The starting design was a 66-residue minibinder modelled against the hydrogenase maturation factor HypA from Methylococcales. Its first strand paired with a HypA strand, the following loop laid hydrophobic side chains against the target, and two helices added further contacts. All structures and binding effects here were predicted by computation, and none is an experimental result.

HypA sequence: MHELSLCEDLLDQVKNLARQHQATKVASITVKIGVLSGVEPLLLQSAFEINRVDTIADGAVLIIERQAAQIVCEQCGIESEVPANRLYCPVCQSRDTRLTAGSEMILERLELDTLA

Starting binder: QRIELILSGLNLFHKPMSEAEEKELLEKYKKLVGGNEEEFEDLKKHYKRNKKNYKPKPKVTKIIKQ

This is the structural model for those sequences.
Amino acid sequence: MHELSLCEDLLDQVKNLARQHQATKVASITVKIGVLSGVEPLLLQSAFEINRVDTIADGAVLIIERQAAQIVCEQCGIESEVPANRLYCPVCQSRDTRLTAGSEMILERLELDTLA
Amino acid sequence: QRIELILSGLNLFHKPMSEAEEKELLEKYKKLVGGNEEEFEDLKKHYKRNKKNYKPKPKVTKIIKQ
């Protein structure tokens, strides 16, 4: 993963949302990083420190939350939180499972300052 | 005034991975399982099954606070 490029995309989305709400400043940005996303939180934080300069987000804190792997078992239908290296159903031990969370980077929350 | 936007899980992976990015991800997966071949094949299977182009617009549910 190229954390600088991901951070550029994040800030583009943040700027668009901030503009839509007539924000003067972004106070905080909360992202969830899946354990299977390939995104490294420390590198993303470093990219943010570079990319926020001269933007509406220059004063913002980036809050990173980790998202564990979650699966649904195609045999028994149960959803489970599982370790990233054990993507099988902890109930029935089937390997016929589907990831439902943990593979993506998610913009979850923004705090914005506005004039009104 | 400060407002808080709660987003409906806006996925920031909205472009297809390049071949180089995919290779990097799979190398990270192999490292994650300590080289265990069975576990690595399982991760590759899940990646291929769940691979997708992200396109959803956020369902913004905002809570405005002062």
């Amino acid at each position: 993963m190229h954390e600088l490029s991901l951070c550029e995309d994040l800030l583009d989305q943040v700027k668009n949302l901030a503009r839509q709400h007539q924000a003067t400043k972004v106070a905080s940005i909360t992202v969830k990083i899946g354990v299977l996303s390939g995104v490294e939180p420390l590198l993303l934080q470093s990219a943010f420190e570079i990319n926020r300069v001269d933007t509406i987000a220059d004063g913002a804190v980036l809050i990173i939350e980790r998202q564990a792997a979650q699966i649904v078992c195609e045999q028994c239908g149960i959803e489970s939180e599982v370790p990233a290296n054990r993507l099988y159903c902890p109930v029935c031990q089937s390997r016929d499972t589907r990831l439902t969370a943990g593979s993506e980077m998610i913009l979850e929350r923004l705090e914005l300052d506005t004039l009104a | 005034q400060r407002i808080e936007l709660i987003l409906s899980g806006l996925n920031l992976f909205h472009k297809p991975m390049s071949e180089a990015e995919e290779k990097e991800l799979l190398e990270k997966y192999k490292k994650l399982v300590g080289g265990n071949e069975e576990e690595f094949e399982d991760l590759k299977k899940h990646y291929k099954r769940n691979k997708k182009n992200y396109k959803p617009k956020p369902k913004v549910t905002k809570i405005i606070k002062q």

Each mutant was built on the best binder so far, the working design, and compared with it. Residues belong to the binder unless marked as the target's or HypA's.

## Positions 4 and 62

Glu4 to Arg with Lys62 to Leu scored below the starting design. Arg4 traded a salt bridge with target Arg109 for one with target Glu111, while Leu62 still touched target His21. Placing two arginines together may have been costly. Neither mutation was kept.

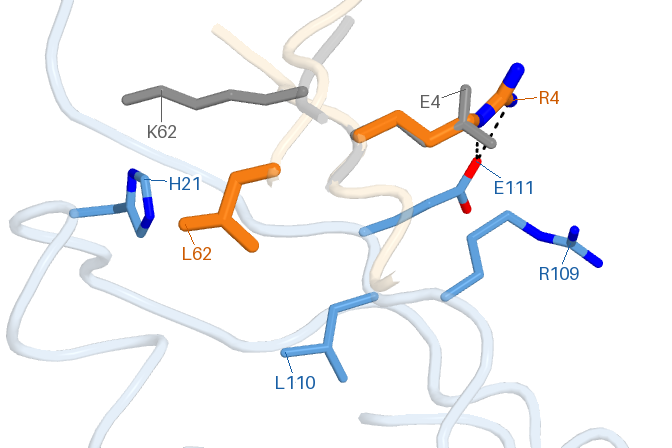
Glu4 to Arg and Lys62 to Leu, with old side chains gray, new ones orange, and target His21, Arg109 and Glu111 blue. The close-ups each come from a single predicted structure, whose polar contacts are dashed; a bond that most other predictions lack is treated as absent in the text.

## Positions 12 and 28

Leu12 to Ile with Lys28 to Arg was predicted to be neutral and was set aside. Ile12 lost target Leu107 but held target Leu10 and Met105, suggesting that a similar hydrophobe could serve. Position 28 moved its salt bridge from HypA Glu40 to Glu3.

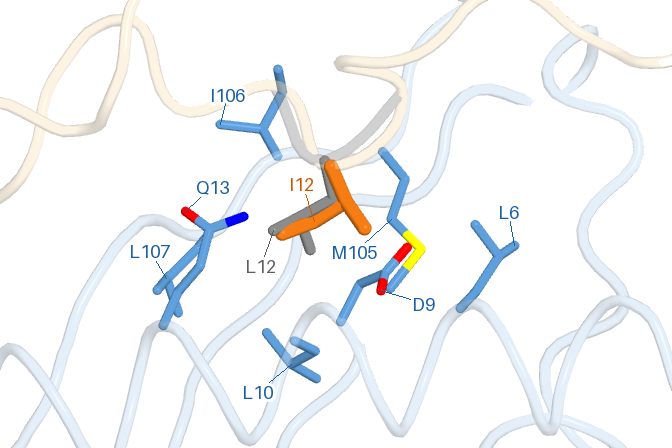
Leu12 to Ile among target Leu10, Met105 and Leu107.

## Positions 3 and 25

With Ile3 to Val and Leu25 to Phe, predicted binding was weaker. The shorter valine kept its backbone hydrogen bond but no longer packed against target His21, Leu112 and Thr114. Phe25 settled against target Ser37 and Gly38, apparently without compensating, and Phe13 lost contacts nearby.

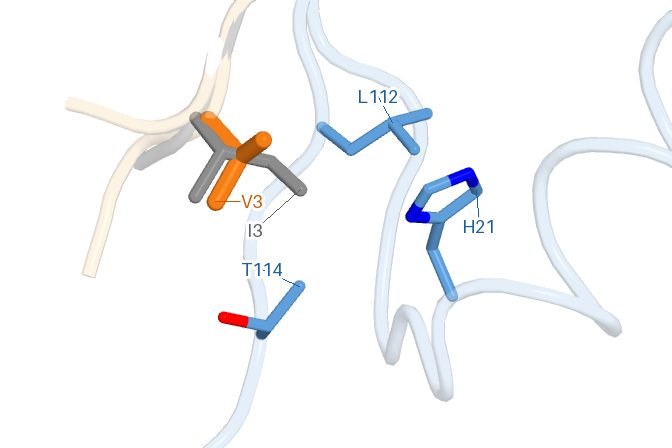
Ile3 to Val beside target His21, Leu112 and Thr114.

## Positions 11 and 46

Asn11 to Tyr with His46 to Asn scored about level with the starting design, which stayed. Tyr11 exchanged a hydrogen bond to target Glu104 for contact with target Ile106. Asn46 bonded to the backbone of HypA Leu99 instead of Thr97. Gains and losses may have balanced.

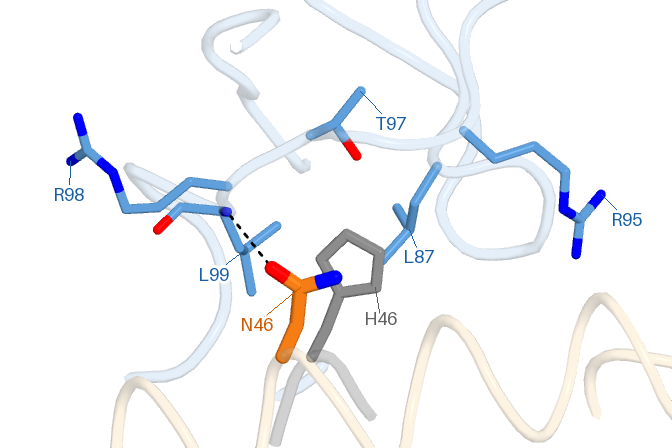
His46 to Asn near target Leu87, Thr97 and Leu99.

## Positions 10 and 26

The mutant carrying Leu10 to Tyr and Leu26 to Phe was predicted to bind more tightly and became the working design. Tyr10 preserved the packing and backbone bond with target Leu107, reached target Leu17, and hydrogen-bonded to target Gln13. A ring tipped with a hydroxyl suits such a partly polar surface. Position 26 had no lasting target contact before or after, making tyrosine the likelier contributor, though it was not tested alone.

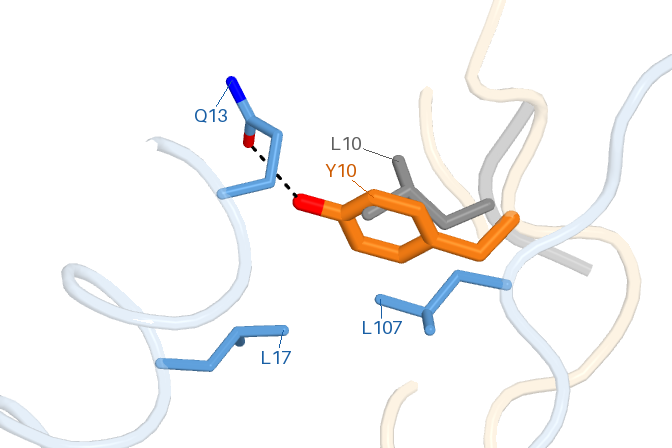
Leu10 to Tyr with target Gln13, Leu17 and Leu107.

## Positions 8 and 53

Ser8 to Glu with Asn53 to Glu was superior by the score, and both were carried forward. Neither original residue had consistently touched HypA. Glu8 still did not, but Glu53 lay against target Arg98 and formed a salt bridge, a plausible source of the pair's gain.

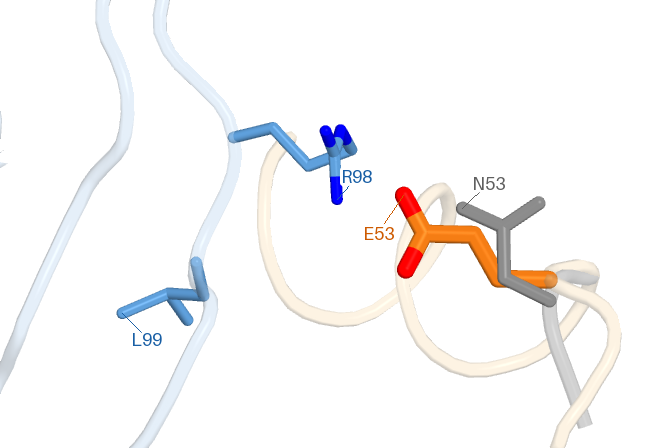
Asn53 to Glu beside target Arg98 and Leu99.

## Positions 11 and 33

Asn11 to Tyr with Val33 to Thr scored far below the working design. Tyr11 made the same exchange as before. Thr33 added contact with target Ala84 and a backbone hydrogen bond to target Asn85, but Leu32 lost its packing and Tyr29 its bond to target Leu36. Tyr11 had appeared in a neutral mutant, so suspicion fell on threonine unsettling the first helix, although the background also differed.

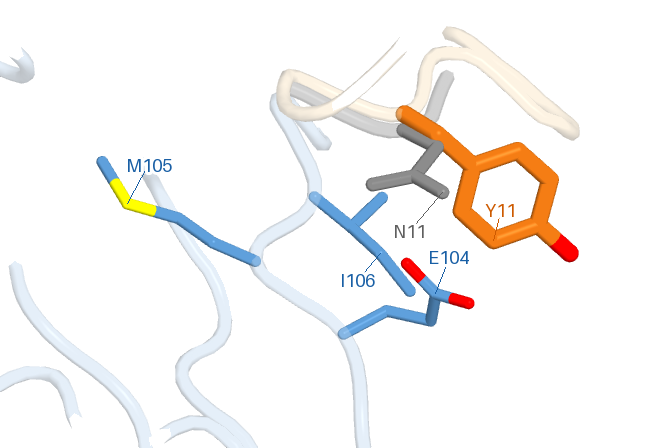
Asn11 to Tyr near target Glu104 and Ile106.

## Positions 10 and 12

Together, Tyr10 to Arg and Leu12 to Lys were predicted to be deleterious. Arg10 retained none of tyrosine's contacts. Lys12 formed a salt bridge with target Glu104 but left HypA Leu10, Met105 and Leu107, a hydrophobic patch that probably accommodated charge poorly.

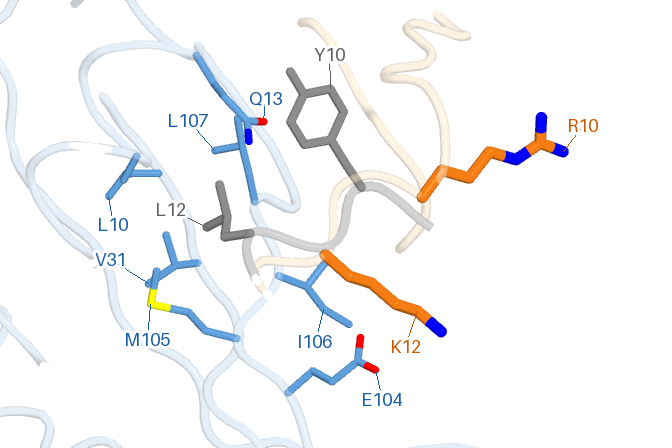
Tyr10 to Arg and Leu12 to Lys with target Gln13, Glu104, Met105 and Leu107.

## Positions 13 and 38

After Phe13 to Glu and Glu38 to Tyr, predicted binding was much weaker, and the binder shifted on the target. Phe13 had nestled among HypA Leu6, Ser37, Val39, Glu104 and Met105, whereas Glu13 made only a backbone hydrogen bond to target Asp9. Tyr38 gave up a salt bridge with target Arg95 and touched target Leu87. Losing the phenylalanine ring plausibly unmoored the loop.

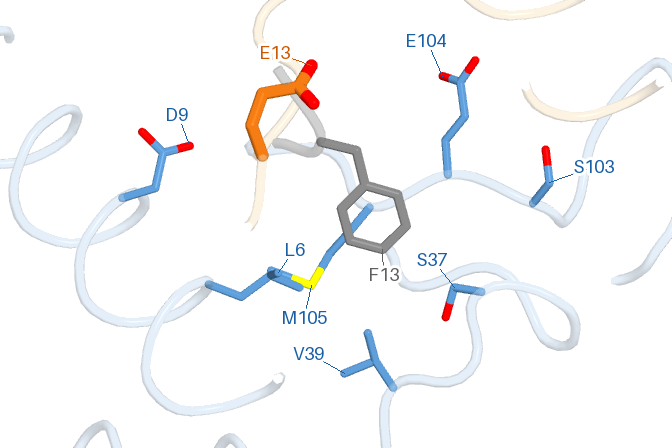
Phe13 to Glu amid target Leu6, Asp9, Val39 and Met105.

## Positions 7 and 12

Leu7 to Ile with Leu12 to Arg was inferior by the score. Ile7 kept all of leucine's partners. Arg12, much like lysine earlier, abandoned the hydrophobic patch for a salt bridge with target Glu104, and Tyr10 lost its earlier hydrogen bonds. This pointed toward position 12.

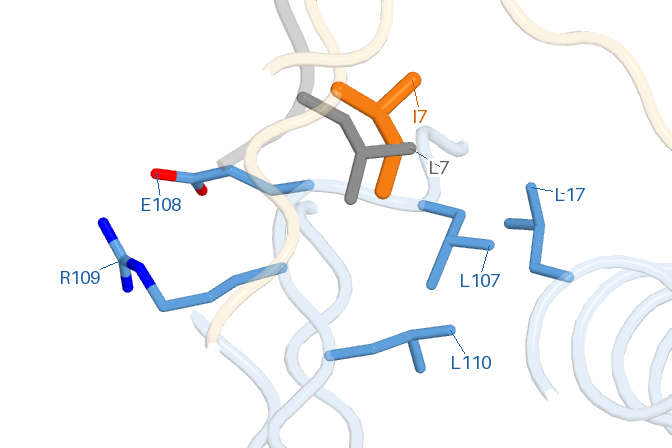
Leu7 to Ile alongside target Leu107, Glu108 and Arg109.

## Positions 38 and 53

Glu38 to Tyr with Glu53 to Ile left predicted binding about unchanged, and neither was adopted. Both salt bridges vanished, but the new side chains rested against target Arg95 and Arg98 respectively, while Glu39 and Asp42 paired with target Arg95. Charge at position 53 thus seemed dispensable, and Phe13 to Glu looked more clearly responsible for its mutant's large drop.

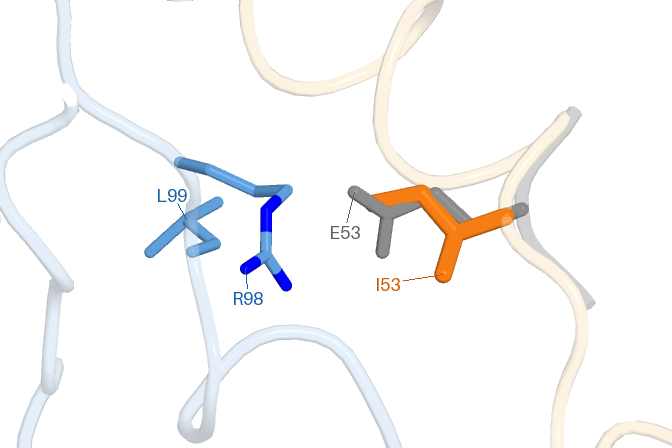
Glu53 to Ile next to target Arg98 and Leu99.

## Positions 12 and 43

The mutant with Leu12 to Pro and Leu43 to Val was predicted to bind more weakly. Proline lacks an amide hydrogen, and the backbone bond to target Met105 disappeared. The smaller Val43 only grazed target Leu36 and Leu87, where leucine had packed. Either loss could have mattered.

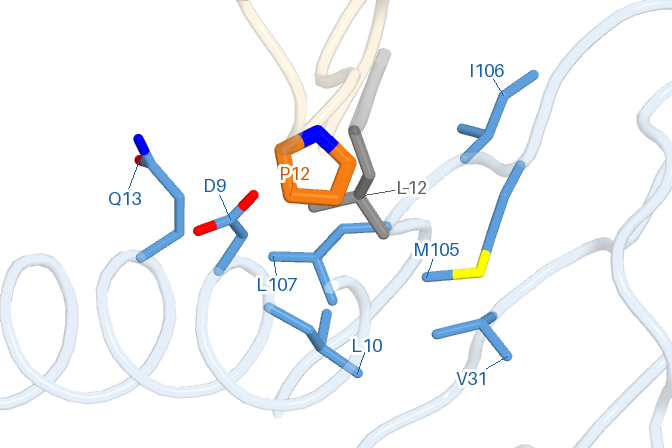
Leu12 to Pro near target Leu10, Gln13, Met105 and Leu107.

## Positions 24 and 29

Glu24 to Gln with Tyr29 to Arg was predicted to be strongly deleterious. Gln24 lost the hydrogen bond to the backbone of target Met1, while Arg29 retained both of tyrosine's interactions with target Leu36. Elsewhere, Leu32 and Arg49 gave up contacts, but these modest changes did not fully explain so large a fall.

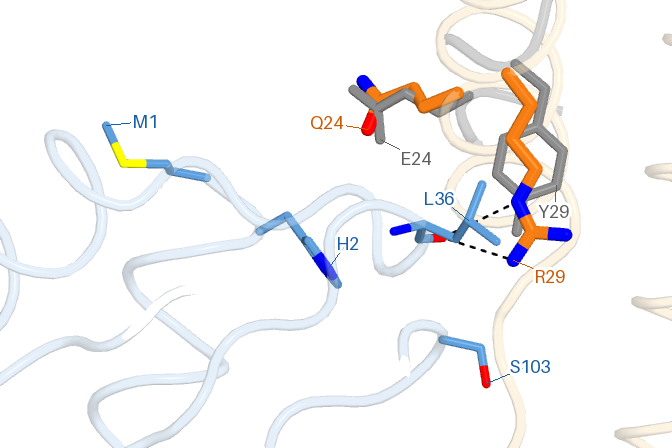
Glu24 to Gln and Tyr29 to Arg with target Met1 and Leu36.

## Positions 24 and 29 revisited

Glu24 to Tyr with Tyr29 to Pro was far inferior by the score. Neither new residue engaged HypA steadily, so the bonds to target Met1 and Leu36 were both gone. Proline may also have distorted the first helix.

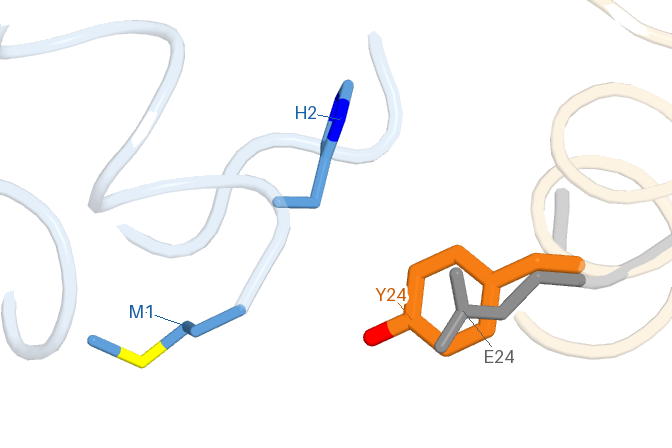
Glu24 to Tyr near target Met1 and His2.

## Positions 10 and 38

Tyr10 to Lys with Glu38 to Tyr scored below the working design. Lys10 left tyrosine's site to bond with the backbone of target Thr100, and Leu12 lost its hold on target Leu10 and Met105. Tyr38 hydrogen-bonded to target Arg95 and had been tolerated once before, so the rearranged loop was the likelier cause.

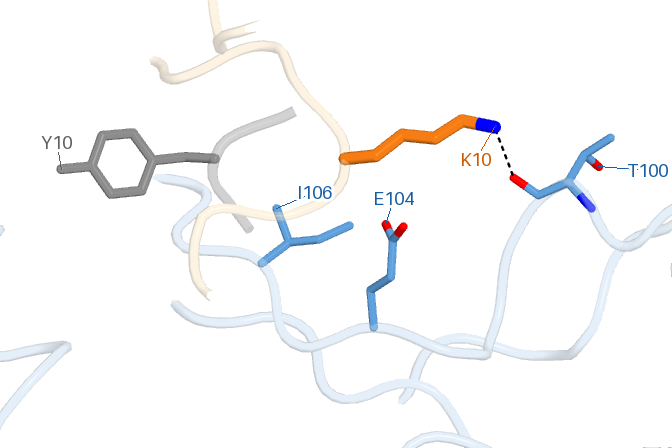
Tyr10 to Lys, with the old binder overlaid on the new pose, near target Thr100, Glu104 and Ile106.

## Positions 7 and 62

With Leu7 to Asn and Lys62 to Met, predicted binding was weaker. Asn7 preserved the strand pairing but lost target Arg109, and Met62 came away from target His21. A polar amide may have fitted poorly beside target Leu107, though the two effects could not be separated.

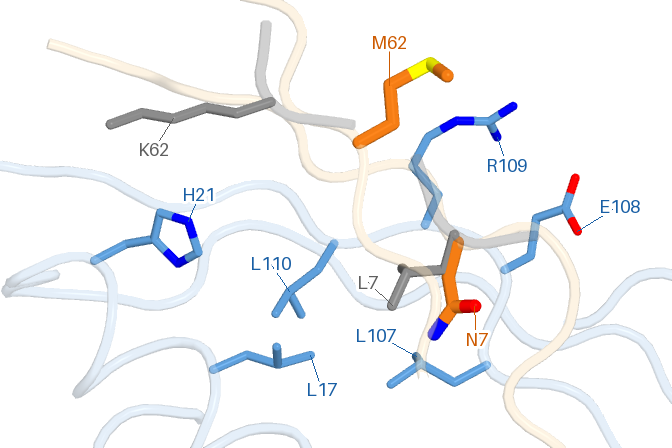
Leu7 to Asn and Lys62 to Met with target His21, Leu107 and Arg109.

## What the predictions favored

The best design overall carried Ser8 to Glu, Leu10 to Tyr, Leu26 to Phe and Asn53 to Glu. It scored above the start, and its interface was modelled with confidence.

Final binder: QRIELILEGYNLFHKPMSEAEEKELFEKYKKLVGGNEEEFEDLKKHYKRNKKEYKPKPKVTKIIKQ

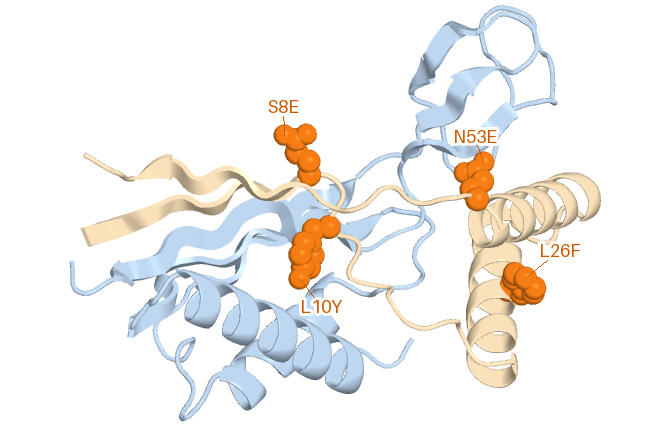
The whole final complex, with HypA pale blue, the binder pale orange and the mutated side chains as orange spheres.

Because mutations came in pairs, the preferences at single positions remained inferences. The predictions favored a first strand paired with HypA's, bearing full-sized hydrophobes at positions 3, 5 and 7. In the loop they favored tyrosine at 10, leucine or isoleucine at 12, and phenylalanine at 13. Around this core, they supported keeping Glu4, Glu24, Tyr29, Val33, Leu43 and Lys62, with a side chain at 53 that reached target Arg98, whether acidic or hydrophobic.

They disfavored charge at 10, 12 or 13, proline at 12 or 29, and shorter side chains at 3 or 43. Above all, a new salt bridge from the loop did not make up for lost hydrophobic packing and backbone hydrogen bonds.